Designing a minibinder for phosphopantetheine adenylyltransferase

The binder covers a largely hydrophobic helical face and a neighboring stretch of polar loops on phosphopantetheine adenylyltransferase from Listeria welshimeri serovar 6b.

Target sequence: MGNKIAVIPGTFDPITNGHLDIIERAAKIFDVLYVAVLNNSSKKPLFTVEERMEMIKQVTAHLPNVAVESASGLTVDYAAKRGATAIVRGLRAVSDFEYEMQIASMNRTLNAEIETFFVMTNTKYSFLSSSMVKEVAQYQGDISELVPEMVNRAIQVKFNK

Starting binder, 84 residues: HVTKEELREAILATGDFMGDFDDAFPGYDPEDFRRMSKEEQREFLLAAIKSFGPKYARLYELLEADRAVLDVAVALALSWWFHD

Folding the sequences together gives this model.
Amino acid sequence: MGNKIAVIPGTFDPITNGHLDIIERAAKIFDVLYVAVLNNSSKKPLFTVEERMEMIKQVTAHLPNVAVESASGLTVDYAAKRGATAIVRGLRAVSDFEYEMQIASMNRTLNAEIETFFVMTNTKYSFLSSSMVKEVAQYQGDISELVPEMVNRAIQVKFNK
Amino acid sequence: HVTKEELREAILATGDFMGDFDDAFPGYDPEDFRRMSKEEQREFLLAAIKSFGPKYARLYELLEADRAVLDVAVALALSWWFHD
Repeated sequence: MGNKIAVIPGTFDPITNGHLDIIERAAKIFDVLYVAVLNNSSKKPLFTVEERMEMIKQVTAHLPNVAVESASGLTVDYAAKRGATAIVRGLRAVSDFEYEMQIASMNRTLNAEIETFFVMTNTKYSFLSSSMVKEVAQYQGDISELVPEMVNRAIQVKFNK
Repeated sequence: HVTKEELREAILATGDFMGDFDDAFPGYDPEDFRRMSKEEQREFLLAAIKSFGPKYARLYELLEADRAVLDVAVALALSWWFHD
């Protein structure tokens, strides 16, 4: 294995098919890929950090070079601790590209050894976010095409379905 | 101009920025922040940080003094809330 290590940071509350698409494509590019679940206390997540990590581990089990960890603090500090030189982000139709570039510029300012790479999302997931999934599920909508099946079941449990 | 080192140190000194925000603005919907104009986002974030007390005083000084640094802080807040 070479030395191309990347991080995909996110809250993943929950992981969606859009996230999984990006993770699978990044796993083909990098030798090691860390999926970093942000443990940010200011957010009120639907799932605990442990629940989110477990869901990601299960849906990425087919990807031998993917490791799932929790992270807090600055994303570039976590990336540096793992020897990563890349942060990978998905660009969606609902993404503000100017804002994503400002985040990438911020991270480069904080650590110039780490670059941000963008992966264009599959068009069928271009409007997909964890927030949209939670909103649709809260109103009894069908999310079976938006998330992996085990995630769909976990959401049903959280909303007493 | 604010140095990279100064900004990094001020951010780390806050400890739990997102937790302190959630305590100060319980129930705040981050989509409201996302829908603000950039100037509104700057003003809101600067006012919020000013309200958080003395451990944020250095960060507030840096943000007030340098628009580019404030824009970085806005980007960081957006990243934290919408890091989907």

The binder engages through helix 1, helix 5 and its C-terminal tail. Each mutant is built from and compared with the best design so far, called the reference. All structures, gains, losses and ties here are computed rather than measured.

1. Is there reason to worry that R8Y/D22R harms binding? Result: Yes, binding is predicted to worsen. In the reference, these helix 1 positions supply a salt bridge from R8 to target D77 and packing from D22 against target S42. Tyrosine cannot keep that bridge and arginine reverses the charge at 22, but the mutant has no reliable placement to show which matters.

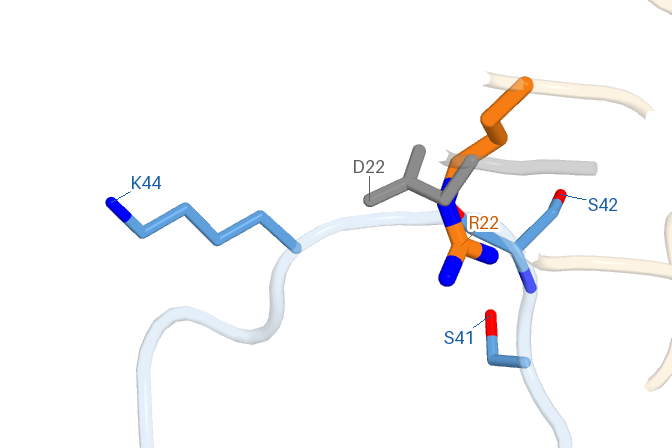
D22R beside target S41, S42 and K44, with the old side chain gray, the new one orange and target residues blue. Here and below, any dashes link polar atoms that lie close in one sampled model; a bond that most other predictions lack is treated as absent in the text.

2. Could R8K/R34M cost the binder some grip? Result: No, the predicted grip stays about as before, and the reference stands. Lysine keeps the bridge to target D77 and adds contacts with target L74 and L110. M34, in helix 2, only grazes target Y99, while binder D22 leaves target S42.

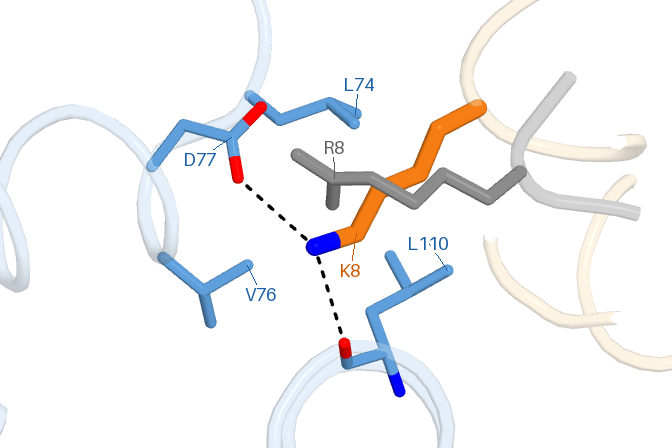
R8K near target L74, D77 and L110.

3. After D22K/L78N, does the binder bind more or less avidly? Result: Less avidly, by prediction. Binder L78, in helix 5, normally lies against target Y99, and polar asparagine may suit that ring poorly. The charge reversal beside target S42 could also contribute; the mutant's position is too uncertain to tell.

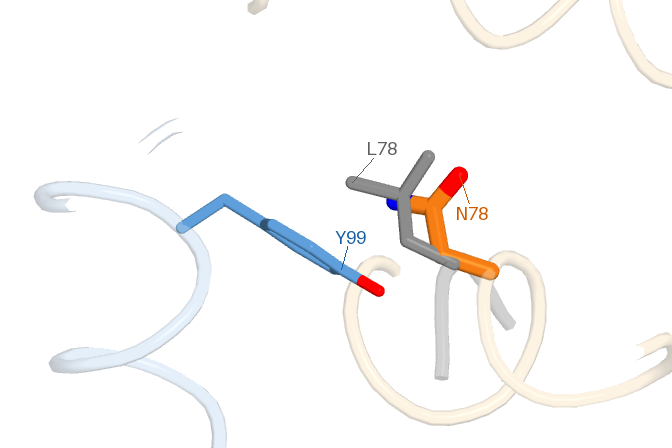
L78N near target Y99, with the mutant laid onto the reference pose.

4. Should we fear that K4M/R8K/M18L spoils binding? Result: No, it is predicted to enhance binding, and becomes the reference. Along helix 1, M4 retains packing against target T109 and L110, K8 adds target L74 and L110 to its salt bridge, and L18 only brushes target S42, where methionine packed. Binder V72 also reaches target L110. Better coverage of this hydrophobic patch may outweigh hydrogen bonds lost near the tail, though no substitution is tested alone.

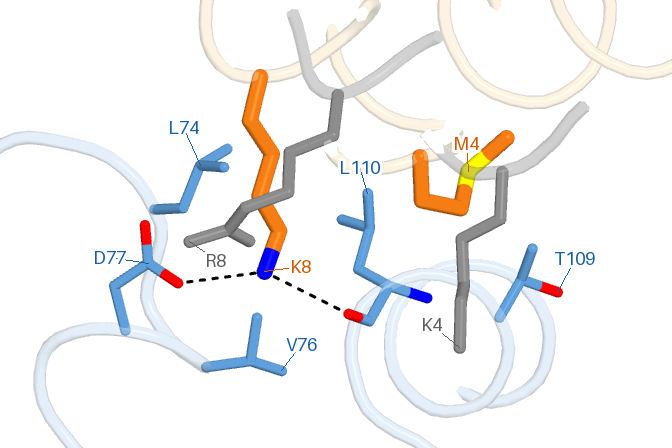
R8K and K4M near target L74, D77, T109 and L110.

5. Could L76W/L78T loosen the binder's hold? Result: Yes, the modelled hold loosens greatly. In helix 5 of the reference, L76 fits against target L74 and M106, and L78 against target Y99. The mutant finds no convincing pose, perhaps because tryptophan crowds the first site or threonine covers too little of the second.

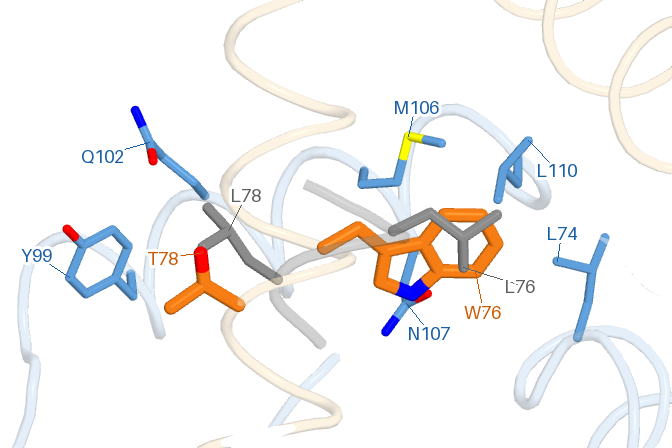
L76W/L78T near target L74, Y99 and M106.

6. With L78T/W81Y, is binding more or less avid? Result: Far less avid, the prediction says. The substitutions replace the leucine against target Y99 and a helix 5 tryptophan that only skims target K43. No dependable pose emerges. Position 78 is again a suspect, but it has never changed by itself.

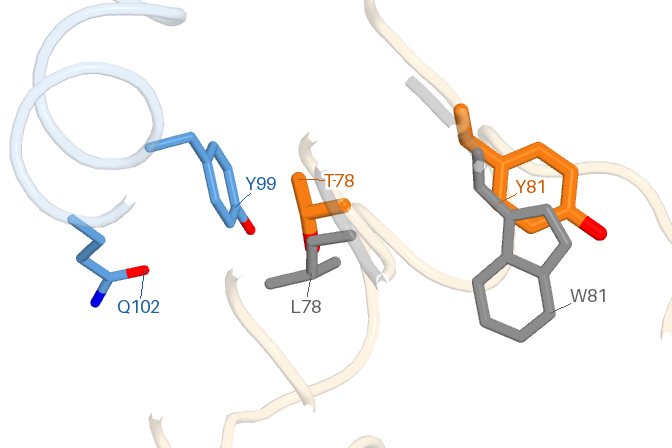
L78T/W81Y near target Y99 and Q102.

7. Is G19S/Q41D/L76I a cause for concern? Result: Yes, binding is predicted to worsen sharply. In the reference, G19 sits just within reach of target S41 and S42, Q41 in helix 3 has no stable target partner, and L76 meets target L74 and M106. An added side chain at 19 or different branching at 76 might disturb the fit, but the bound arrangement is unresolved.

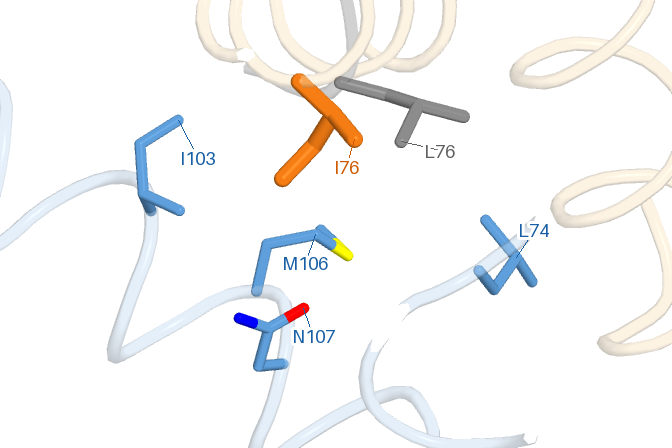
L76I near target L74, I103 and M106.

8. Could S79D/H83S cost the binder some of its grip? Result: No, the predicted grip tightens greatly, making this the reference. In helix 5, D79 keeps serine's contact with target I103, adds target Y99 and forms a salt bridge with target R89, despite the like charge of target E100 nearby. In the tail, S83 gives up histidine's packing against target P9, L38 and R89 but still hydrogen-bonds to that arginine. The binder shifts, bringing L7 onto target L110 and I11 onto target L74 and M106, while K8 releases target D77. Either the new charge or the smaller tail residue could enable this seating.

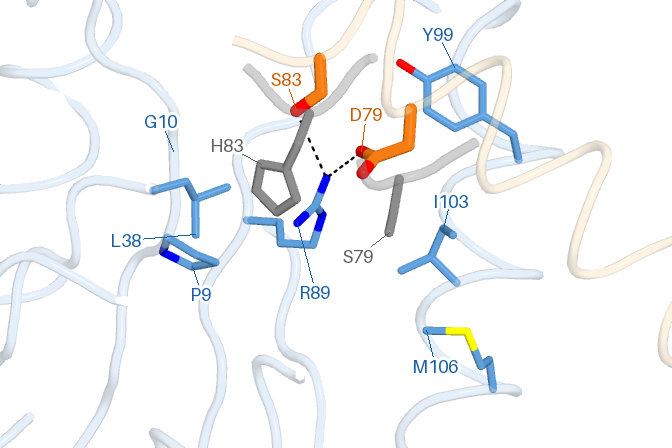
H83S and S79D near target P9, L38, R89, Y99 and I103.

9. After I11F/R34Y, does the binder hold on more or less avidly? Result: Much less avidly in the model. F11 loses isoleucine's contacts with target L74, M106 and L110, suggesting that the ring fits poorly there. Y34 trades a salt bridge to target D96 for a hydrogen bond and packing. The binder moves, and its D23 loses a salt bridge to target K44.

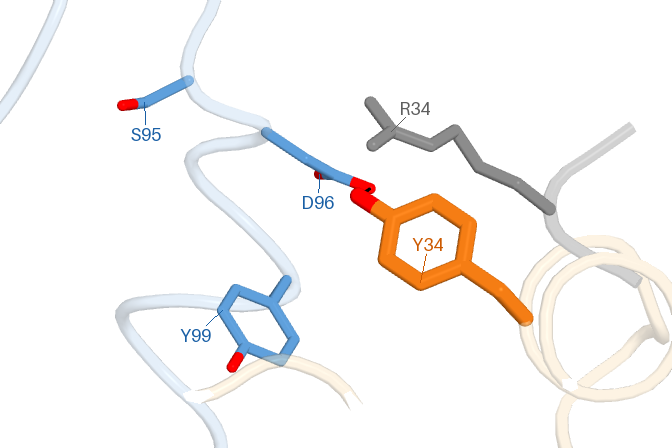
R34Y near target S95, D96 and Y99.

10. Should we worry about K8R/E61D/D79H? Result: Yes, a large loss of binding is predicted. H79 keeps target I103 but loses target R89 and Y99, while position 61, in helix 4, has no steady contact either way. R8 bridges to target D77 in a shifted pose that pulls binder L7 from target L110 and binder I11 from target L74. The bridge seems poor compensation.

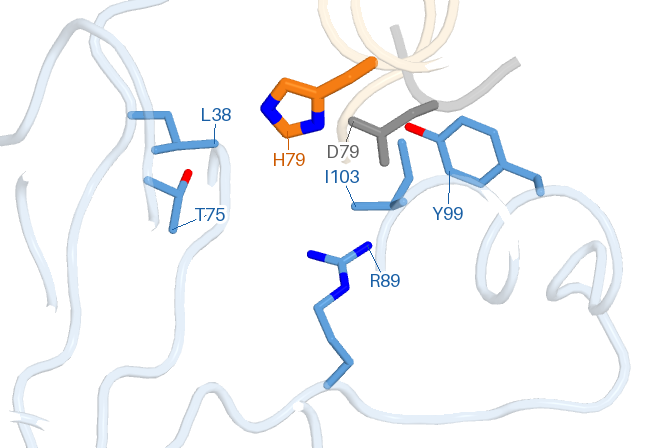
D79H near target R89, Y99 and I103.

11. Could D23Y/K38R weaken the grip? Result: Yes, the computed grip is far looser. R38, in helix 3, preserves lysine's salt bridge to target E98, whereas Y23, in helix 1, forfeits the one to target K44. Binder L7 and I11 also lose packing as the pose changes. The missing acid is the likelier cause, though it is not isolated.

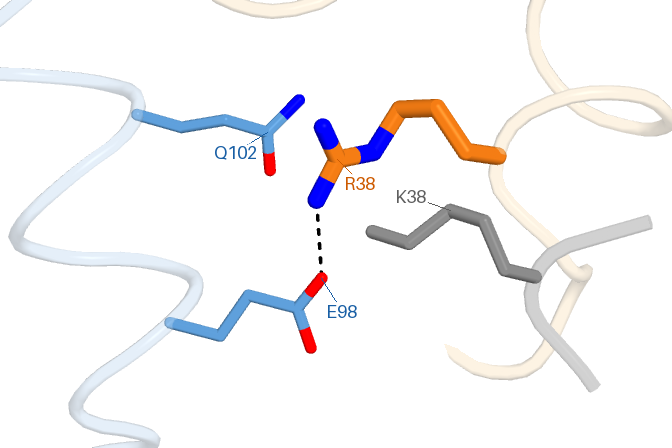
K38R near target E98 and Q102.

12. Does A75L/L76I make binding more or less avid? Result: Less avid, as modelled. Both helix 5 positions lose target I103; L75 also exchanges target Y99 for M106, and I76 picks up target L74 and L110. Extra bulk or altered branching may displace the binder, whose L7 and I11 again lose contacts.

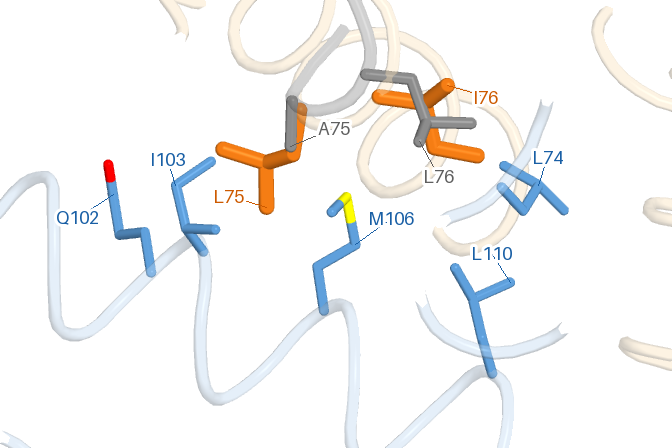
A75L/L76I near target L74, Q102, I103 and M106, with the old binder laid onto the new pose.

13. Is there a danger that K8R/I11V/D79S damages binding? Result: Yes, binding is expected to fall steeply. The shorter V11 no longer holds target L74, M106 or L110, S79 lacks the bridge to target R89, and R8 pairs with target D77 as the binder shifts. Lost helix 1 packing is a plausible cause, but the three effects cannot be separated.

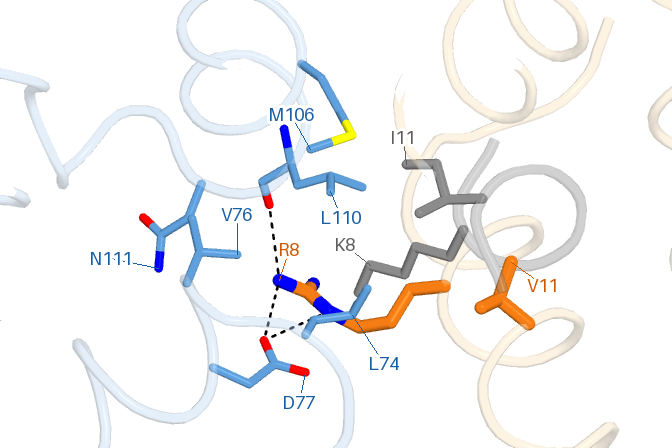
K8R and I11V near target L74, D77, M106 and L110.

14. Could L76I/D79L/D84Q take away some of the binder's hold? Result: Yes, the predicted hold slackens greatly. The reference's terminal D84 forms a salt bridge with target R92 and hydrogen bonds with target T11, F12, H19 and S130. This mutant removes the acidic side chains facing both target R89 and R92, and reshapes the contact with target I103 and M106. It cannot be placed reliably, so the cause stays open.

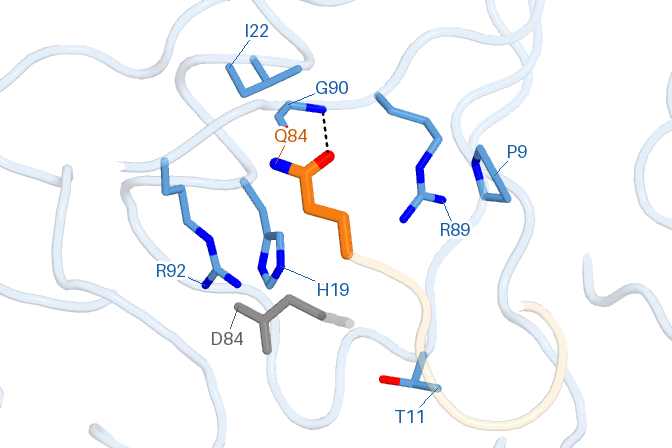
D84Q near target T11, H19, R89 and R92.

15. After M4K/D79S, does the binder bind more or less avidly? Result: More avidly, by prediction, and it becomes the reference. K4 only brushes target T109 and L110, while binder L7 gains target T109. S79 keeps target Y99, but neither it nor S83 now bonds to target R89. Relief of repulsion from target E100, or of the cost of burying an acid, may outweigh those losses, although M4K could contribute.

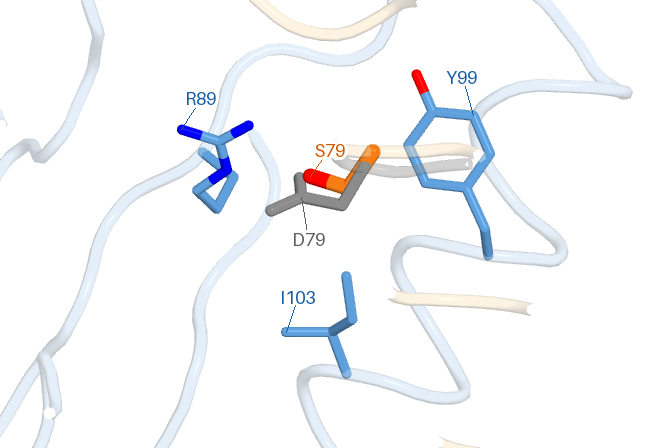
D79S near target R89, Y99 and I103.

Mutant 15 is the best design overall, with a confidently modelled interface and far better predicted binding than the start. Because positions 4 and 79 have reverted, its net substitutions are R8K/M18L/H83S.

Final sequence: HVTKEELKEAILATGDFLGDFDDAFPGYDPEDFRRMSKEEQREFLLAAIKSFGPKYARLYELLEADRAVLDVAVALALSWWFSD

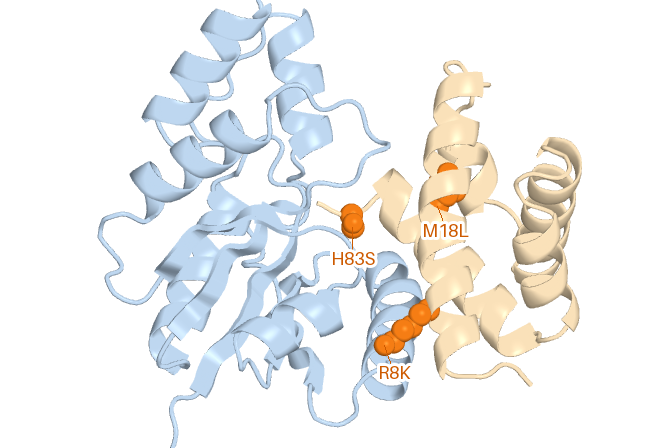
The final complex, with the target pale blue, the binder pale orange and side chains that differ from the start as orange spheres.

What does this target want from a binder? The predictions favor aliphatic packing over target L74, M106 and L110, supplied by binder L7, I11, L12 and the stem of K8. In helix 5, they favor V72, a small A75 and leucines at 76 and 78 along the target face running from Y99 to M106. Around this core, they favor acids at binder 23 and 84, facing target K44 and R92, with serines at 79 and 83 and a tail backbone that can hydrogen-bond to target T11 and F12.

The predictions disfavor mutants that resize binder I11, enlarge A75, reshape L76, make 78 polar, make 22 positive or remove the acid at 23 or 84, though each of these lessons comes from combined substitutions. A salt bridge is no guarantee of predicted gain: the best design has none to target D77 or R89, and every mutant that restores the D77 bridge while losing binder L7 and I11 packing fares worse.